Client: My target is an MD-2-related lipid-recognition domain-containing protein from Myida: MYKNCGPDSIKYISMDPCEIEPCVFTKGENVSVTIDFTTNSTVTDVQAKVYGEVAGVFVPFALPNPDGCQGCDLTCPLGAGEQSYTNTFPVLAIYPEIKVVVKWELLDQDSNTLVCFEFPMQITESAGNIY
The starting antibody Fv is: VH: DVQLQESGPSLVKPSQTLSLTCSVTGDSISRNFWSWIRKFPGNRLEYMGFVSSDDNTYYNPSLKSRISITRDTSKNQYYLDLNSVTTEDTATYYCANLNSFYWGQGTLVTVSA VL: DIVLTQSPATLSVTPGNSVSLSCRASQSINYILHWYQQKSHESPRLLIKYADELDSGIPSRFSGSGSGTDFTLSINSVETEDFGMYFCQQLVFFVATFGGGTKLEIK

Predicted structure:
């Protein structure tokens, strides 16, 4: 389950692996995020900005591929209509084993918000560890 | 105007616990995350860990069995405890909020018999 | 683990000349890299945040560039007050790492 922080554009979101909320991500594994959304006009660029929130503050997360027009299952420029964005990133060993709220934004060429959502997650050493 | 100030002993004997206090003014430690960093002779910086207001902590794996970072929101202070110190723990210790780019002035702690 | 490698370790320069300092990350950190200056017995002083944003009050002779894994701090026309240590620092997902530093000294 996620919280919308942007326009009413999101059809649904899936995350893999995430069988039970809050999503538990294991160091050394990849996480895939898929966002199905709609656009109302031509979009020439899509940039992803991701943040982790702890104790009321958001800290930027260095998403390995922030360019949504490259390797994210989008064909830019986007026309108006239904779109499906997918990005995959590794869970690095340096990441702290904490509970965090992730905020994910997709922005257009003018830095207008196409998508914004937040979801809780936790990082662990081993699959199946408690949250 | 946010200020961080380290306090504690400047000399600690080997095998003892090094305990430092960071006093924060101008902001509340009930928000954000609050870190300890140390600088060894020879200018190497080491990130030690953080504590946040929602009970999250992180400790550098190289220190994990010896380190504790705690807080007292009523005093607006957070603390470093480093157990079983050796002369290799001699360093200048900083408290910091790295998200807002605030650093304390640093305190030199020497570990010597 | 994210390792920051700074080069050169020492850079000798005559005041008035320009220099560039390198910071290389072992994996992409996008733009989330900060540059600090530290003089003897002082706390680190923020120069550049987020790869290329000059912090308030820092002279315009300082500039930063780069993204991904390769980052550069440039100092145009070095002044005598610029000598000291320079560190890069990343803060990806709440955990910081620091480069080994570059010492800028008078030639």
């Amino acid at each position: 389950m996620y919280k919308n922080c942007g326009p009413d554009s999101i059809k649904y979101i899936s995350m893999d692996p995430c069988e039970i909320e809050p999503c538990v991500f294991t160091k050394g594994e990849n996480v895939s995020v898929t966002i199905d959304f709609t656009t109302n006009s031509t979009v020439t660029d899509v940039q992803a900005k991701v943040y982790g929130e702890v104790a009321g503050v958001f800290v930027p997360f260095a998403l390995p591929n922030p360019d949504g027009c490259q390797g994210c299952d989008l064909t830019c420029p986007l026309g108006a209509g239904e779109q499906s964005y997918t990005n995959t990133f590794p869970v690095l060993a340096i990441y702290p084993e904490i509970k965090v709220v992730v905020k994910w934004e997709l922005l257009d060429q003018d830095s207008n918000t196409l998508v914004c959502f937040e979801f809780p997650m936790q990082i662990t050493e081993s699959a199946g560890n408690i949250y | 105007d946010v200020q961080l100030q380290e306090s504690g002993p400047s000399l600690v004997k080997p095998s003892q616990t090094l305990s430092l206090t960071c006093s924060v003014t101008g902001d509340s430690i009930s928000r954000n995350f609050w870190s300890w960093i140390r600088k060894f002779p020879g200018n190497r910086l080491e990130y030690m860990g953080f504590v946040s207001s929602d009970d999250n902590t992180y400790y550098n794996p190289s220190l994990k069995s010896r380190i504790s970072i705690t807080r007292d929101t009523s005093k607006n202070q957070y603390y470093l405890d480093l157990n079983s110190v050796t002369t290799e723990d001699t360093a200048t210790y900083y408290c910091a909020n790295l998200n807002s780019f605030y650093w304390g002035q640093g305190t030199l702690v020497t570990v010597s018999a | 683990d994210i390792v920051l490698t700074q080069s050169p370790a020492t850079l000798s320069v005559t005041p008035g000349n320009s220099v560039s300092l390198s910071c290389r990350a072992s994996q992409s950190i996008n733009y989330i890299l900060h540059w600090y200056q530290q003089k003897s017995h002082e706390s680190p002083r923020l120069l550049i945040k987020y790869a290329d944003e000059l912090d308030s009050g820092i002279p315009s002779r300082f500039s930063g560039s780069g993204s991904g894994t390769d980052f550069t701090l440039s100092i145009n026309s070095v002044e005598t007050e610029d000598f000291g240590m320079y560190f890069c620092q990343q803060l990806v997902f709440f955990v910081a790492t620091f480069g080994g530093g570059t010492k800028l000294e008078i030639k």
How does it sit?

Consultant: All structures and effects here are computed by structure prediction, not measured. HC and LC mark the antibody's heavy and light chains, each numbered sequentially.

The site is largely hydrophobic. In CDR-L3, LC Phe93 lies against target Phe61, Tyr95, Pro96, Val100 and Ile123, while LC Phe94 covers target Gly52, Val54, Val59, Ile98 and Val100. HC Asn32 and HC Asn56 hydrogen-bond to the backbone of target Ala55 and Lys99, respectively.

Client: What does HC serine 53 to histidine do in CDR-H2?

Consultant: It is predicted to weaken binding greatly. The serine has no consistent target contact, and the mutant cannot be placed reliably. A ring might crowd the loop, but the contacts offer no explanation.

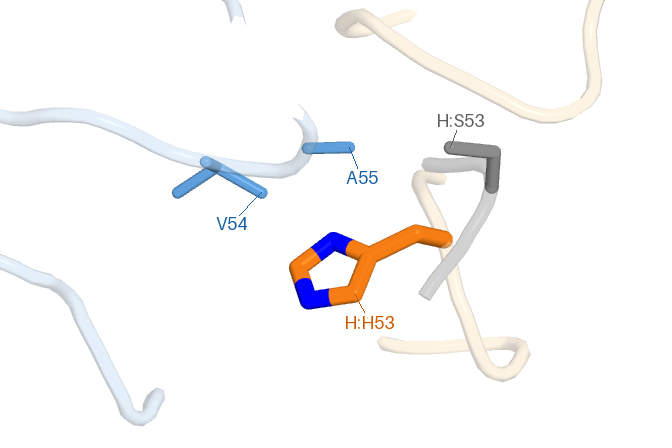
HC serine 53 (gray) to histidine (orange), with target Val54 and Ala55 (blue). Dashes in these pictures mark polar contacts in a single prediction; only those that persist from model to model count as bonds in the text.

Client: And HC serine 53 to tyrosine, asparagine 56 to serine and asparagine 99 to glutamate?

Consultant: This is a much poorer predicted binder, with no dependable pose. Originally HC Asn56 meets target Ile98 and Lys99, and HC Asn99 in CDR-H3 meets target Val59. Serine may fall short, and glutamate may suit valine poorly.

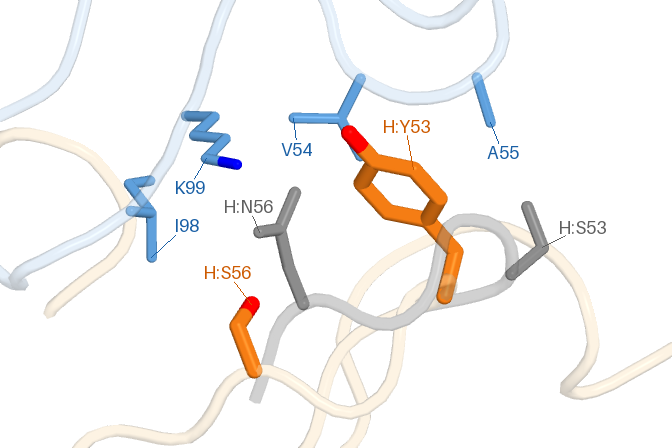
HC asparagine 56 to serine and serine 53 to tyrosine, with target Val54, Ala55, Ile98 and Lys99.

Client: What about LC asparagine 30 to tyrosine, in CDR-L1?

Consultant: Binding is predicted to diminish sharply. The asparagine touches target Ala62 and Pro66 and hydrogen-bonds to the target Leu63 backbone. Tyrosine may be too bulky there, though its placement is uncertain.

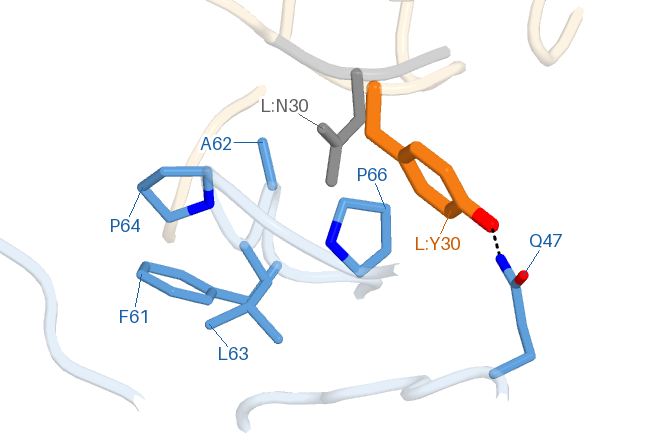
LC asparagine 30 to tyrosine, with target Ala62, Leu63 and Pro66.

Client: HC asparagine 56 to histidine, with LC asparagine 30 to proline and phenylalanine 94 to asparagine?

Consultant: That is expected to be a far weaker binder. No reliable pose emerges. Both asparagines donated hydrogen bonds to the target backbone, and a small polar group probably cannot replace the phenyl ring among the target's valines.

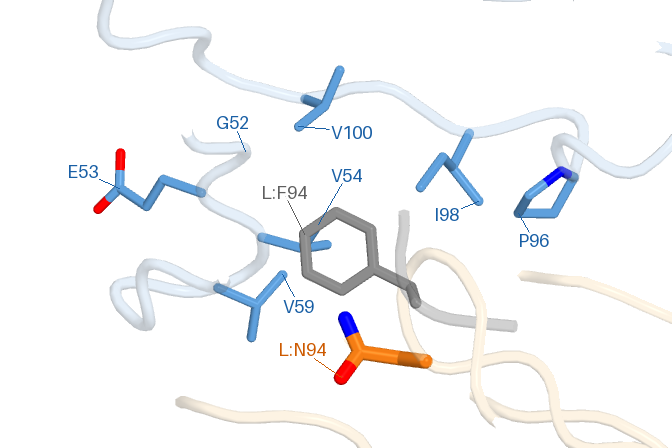
LC phenylalanine 94 to asparagine, with target Val54, Val59, Ile98 and Val100.

Client: LC glutamine 27 to asparagine, in CDR-L1?

Consultant: It is predicted to strengthen binding, and becomes the current lead. Glutamine rests against target Leu92, which the shorter amide only grazes. That reduced contact does not explain the gain.

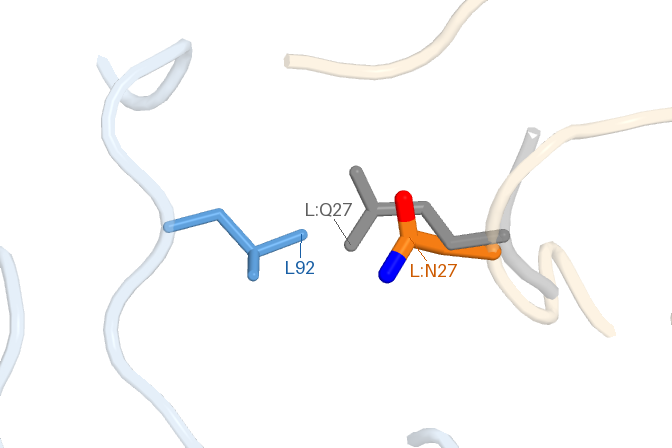
LC glutamine 27 to asparagine, with target Leu92.

Client: On that lead, HC arginine 31 to serine, asparagine 32 to glycine and asparagine 56 to serine?

Consultant: The combination is predicted to be very damaging. In the lead's CDR-H1, HC Arg31 brushes target Ala55, while HC Asn32 bonds to it and touches target Val57. Altering these along with HC Asn56 may loosen both loops, but the mutant's pose is unresolved.

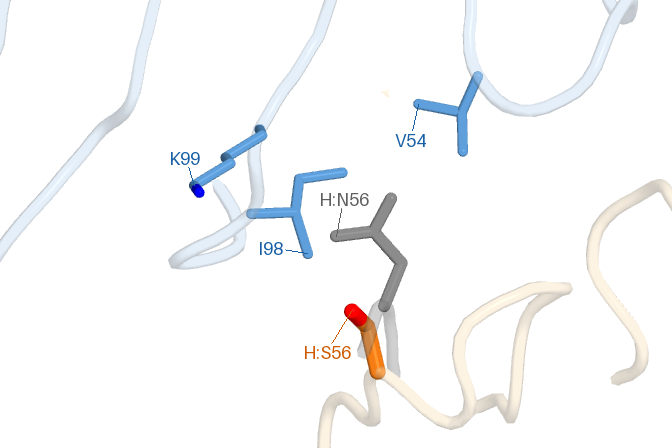
HC asparagine 56 to serine, with target Val54, Ile98 and Lys99.

Client: HC asparagine 32 to glycine with LC phenylalanine 93 to leucine?

Consultant: The pair is predicted to weaken binding markedly. It trims side chains facing target Val57 and the hydrophobic patch around target Phe61. No trustworthy pose results, and this mutant cannot separate the two effects.

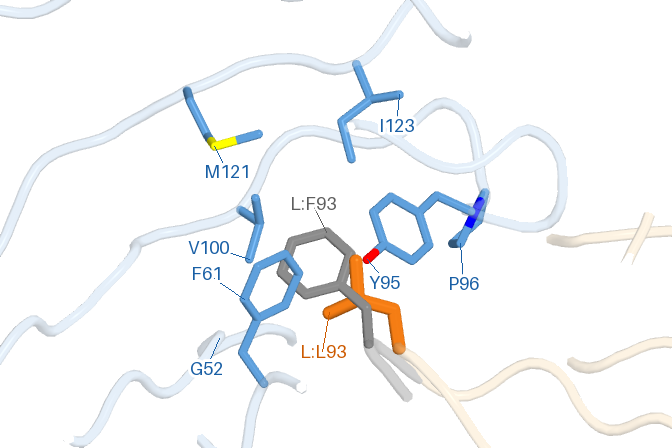
LC phenylalanine 93 to leucine, with target Phe61, Tyr95, Pro96 and Ile123.

Client: HC phenylalanine 50 to methionine with LC isoleucine 29 to methionine?

Consultant: That makes a far poorer predicted binder, without a reliable placement. The originals only skim target Ile98 and Ala62, respectively, so contacts explain little. Flexible methionines might support CDR-H2 and CDR-L1 less well.

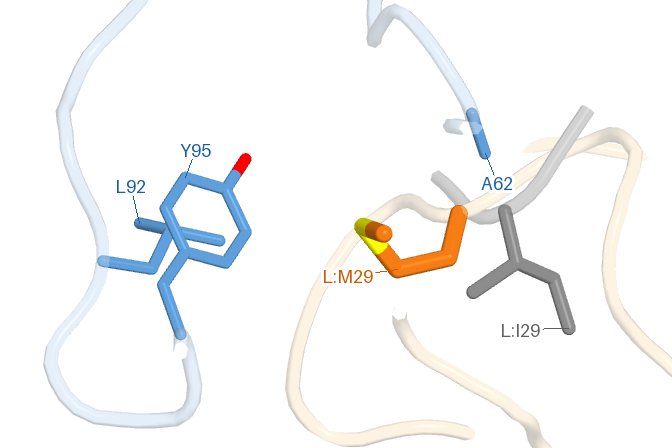
LC isoleucine 29 to methionine, with target Ala62, Leu92 and Tyr95.

Client: How about HC phenylalanine 33 to isoleucine and phenylalanine 50 to tryptophan, plus LC valine 95 to leucine?

Consultant: This is expected to be a weaker binder. HC residue 33 shifts from target Val59 to Val54, which the tryptophan merely grazes. LC Val95 sits against target Ile94 and Pro96, whereas leucine only brushes Ile94. All remain hydrophobic, suggesting that shape matters too.

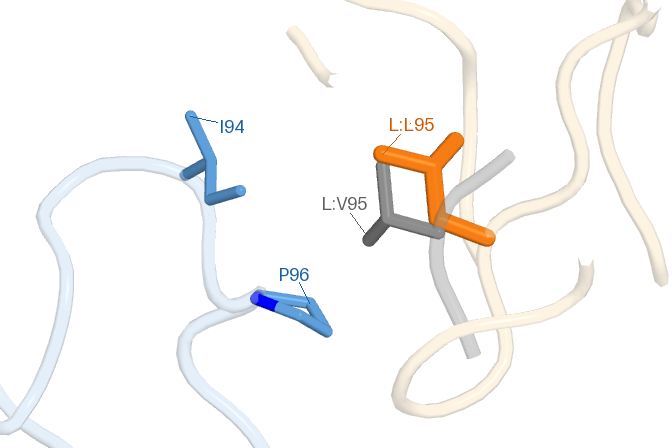
LC valine 95 to leucine, with target Ile94 and Pro96.

Client: HC asparagine 32 to glycine alone?

Consultant: It is predicted to diminish binding greatly, leaving the pose uncertain. Glycine removes the side chain beside target Val57 and, in this sequence context, may loosen the backbone that bonds to target Ala55.

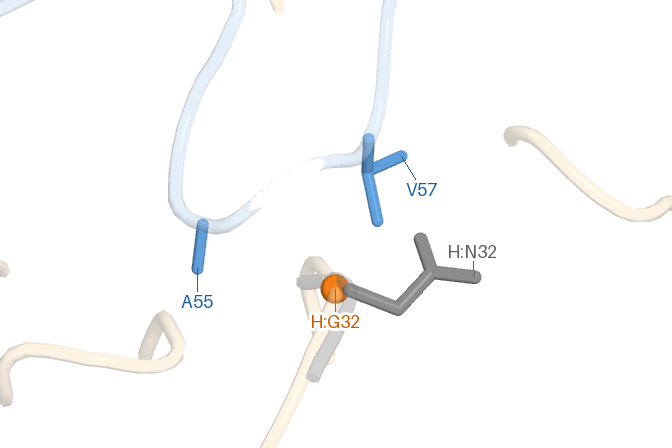
HC asparagine 32 to glycine, with target Ala55 and Val57.

Client: HC asparagine 99 to alanine with LC phenylalanine 93 to leucine?

Consultant: Together they are predicted to boost binding, and both join the current lead. Leucine keeps target Phe61, Tyr95 and Pro96 but gives up Val100, Met121 and Ile123. Alanine, like asparagine, skims target Val57 and Val59, and may suit those nonpolar neighbours better. HC Asp54 also gains contact with target Ala55. Neither substitution can take sole credit.

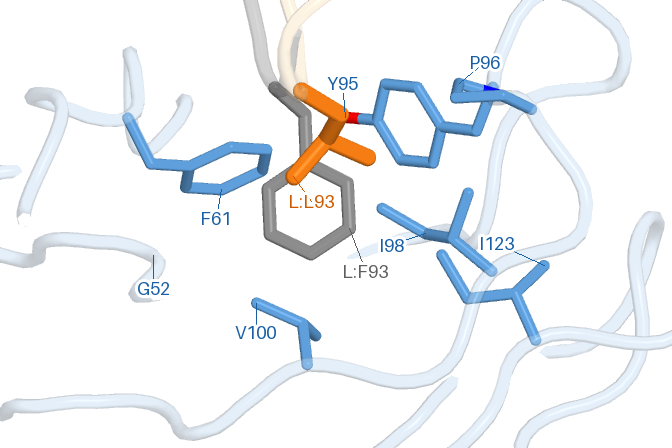
LC phenylalanine 93 to leucine, with target Phe61, Tyr95, Pro96 and Val100.

Client: HC serine 30 to threonine and asparagine 32 to glycine, plus LC tyrosine 31 to histidine?

Consultant: This set is predicted to be advantageous, so all three enter the current lead. Glycine loses target Val57 but keeps the bond to target Ala55, which needs no side chain. Threonine newly brushes that alanine, and histidine drops tyrosine's faint contact with target Pro60. Glycine's effect apparently depends on the surrounding sequence, though the contacts do not show why.

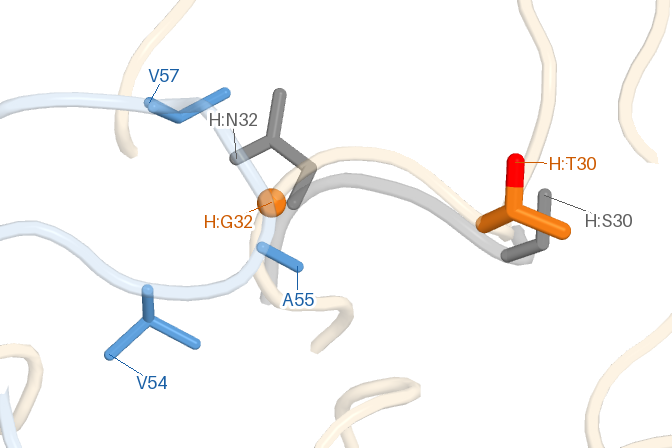
HC asparagine 32 to glycine and serine 30 to threonine, with target Val54, Ala55 and Val57.

Client: HC arginine 31 to tyrosine and glycine 32 to lysine?

Consultant: Binding is predicted to weaken substantially. Tyrosine grazes target Ala55 much as arginine does. Lysine reaches target Val57, but neither it nor HC Asp54 now bonds to target Ala55, and HC Phe33 leaves target Val59. The loop probably sits differently.

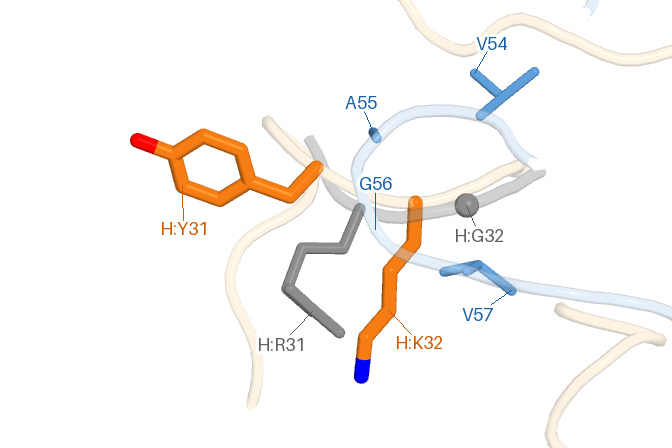
HC glycine 32 to lysine and arginine 31 to tyrosine, with target Ala55 and Val57.

Client: HC asparagine 56 to serine, with LC isoleucine 32 to leucine and leucine 93 to phenylalanine?

Consultant: It is a much poorer predicted binder. LC Leu32 preserves contact with target Pro60 to Ala62, and phenylalanine regains target Met121 and Ile123. However, serine loses target Lys99, and the hydrogen bonds to target Ala55 disappear. The added packing seemingly cannot compensate.

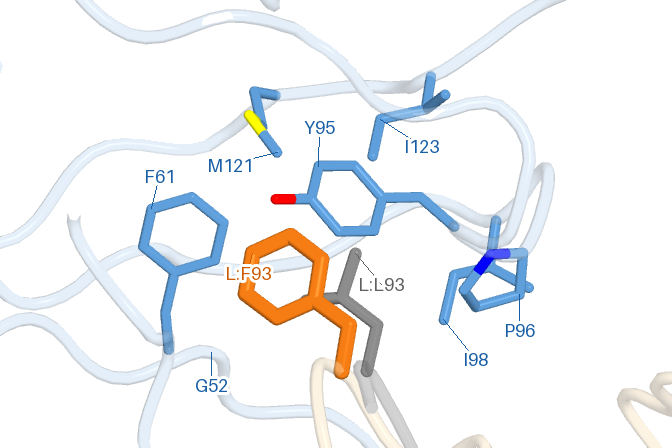
LC leucine 93 to phenylalanine, with target Phe61, Tyr95, Met121 and Ile123.

Client: HC asparagine 56 to glutamate with LC asparagine 27 to proline?

Consultant: These are predicted to be highly damaging. Glutamate keeps a bond to the target Lys99 backbone and touches target Ile98, but proline loses asparagine's contact with target Ile94. The bonds to target Ala55 vanish, as does HC Phe33's contact with target Val59, suggesting a wider shift.

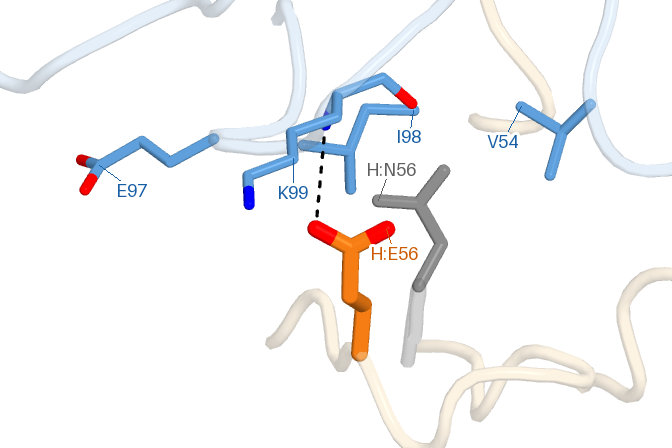
HC asparagine 56 to glutamate, with target Glu97, Ile98 and Lys99.

Client: HC arginine 31 to lysine, with LC asparagine 30 to aspartate and tyrosine 50 to leucine?

Consultant: This mutant is expected to be a much weaker binder. Lysine still skims target Ala55, but aspartate eases off target Ala62, and leucine in CDR-L2 loses target Pro60. LC Phe94 also leaves target Val100. Aromatic rings fit well against proline, so losing tyrosine may contribute.

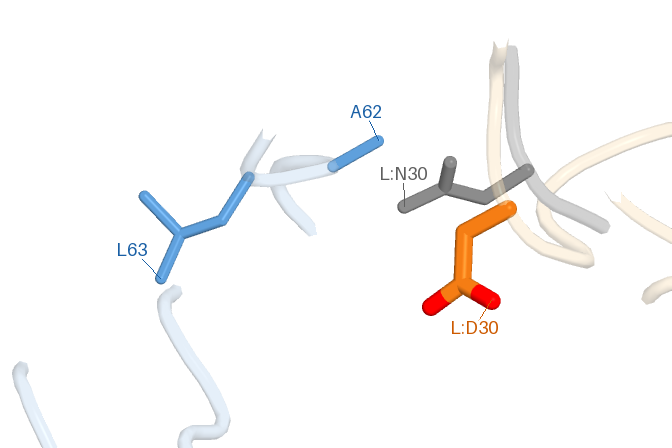
LC asparagine 30 to aspartate, with target Ala62 and Leu63.

Client: Which design is best overall?

Consultant: The lead carrying HC Thr30, Gly32 and Ala99 with LC Asn27, His31 and Leu93. It is a far better predicted binder than the start, with a confidently modelled interface: VH: DVQLQESGPSLVKPSQTLSLTCSVTGDSITRGFWSWIRKFPGNRLEYMGFVSSDDNTYYNPSLKSRISITRDTSKNQYYLDLNSVTTEDTATYYCANLASFYWGQGTLVTVSA VL: DIVLTQSPATLSVTPGNSVSLSCRASNSINHILHWYQQKSHESPRLLIKYADELDSGIPSRFSGSGSGTDFTLSINSVETEDFGMYFCQQLVLFVATFGGGTKLEIK

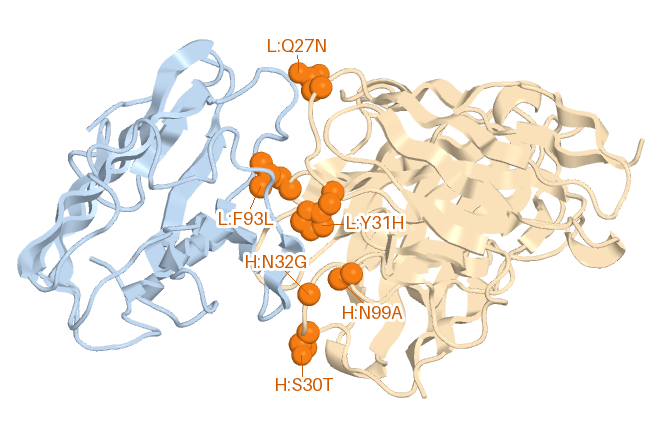
The final complex, with the target pale blue, the binder pale orange and substituted side chains as orange spheres.

Client: What does this target want from a binder?

Consultant: The predictions favor well-fitted hydrophobic side chains: LC Phe94 among the target's strand valines, LC Leu93 and Val95 around target Pro96, LC Ile32 and Tyr50 at target Pro60, and HC Phe33 at target Val59. They also favor hydrogen bonds to the target backbone, from HC Gly32 and Asp54 to Ala55 and from HC Asn56 to Lys99.

They argue against bulky rings at HC position 53 and LC position 30. Every replacement of HC Asn56 fares poorly, though always alongside other substitutions. Glycine at HC position 32 succeeds only in a particular combination, and extra packing is disfavored where the bonds to target Ala55 are lost.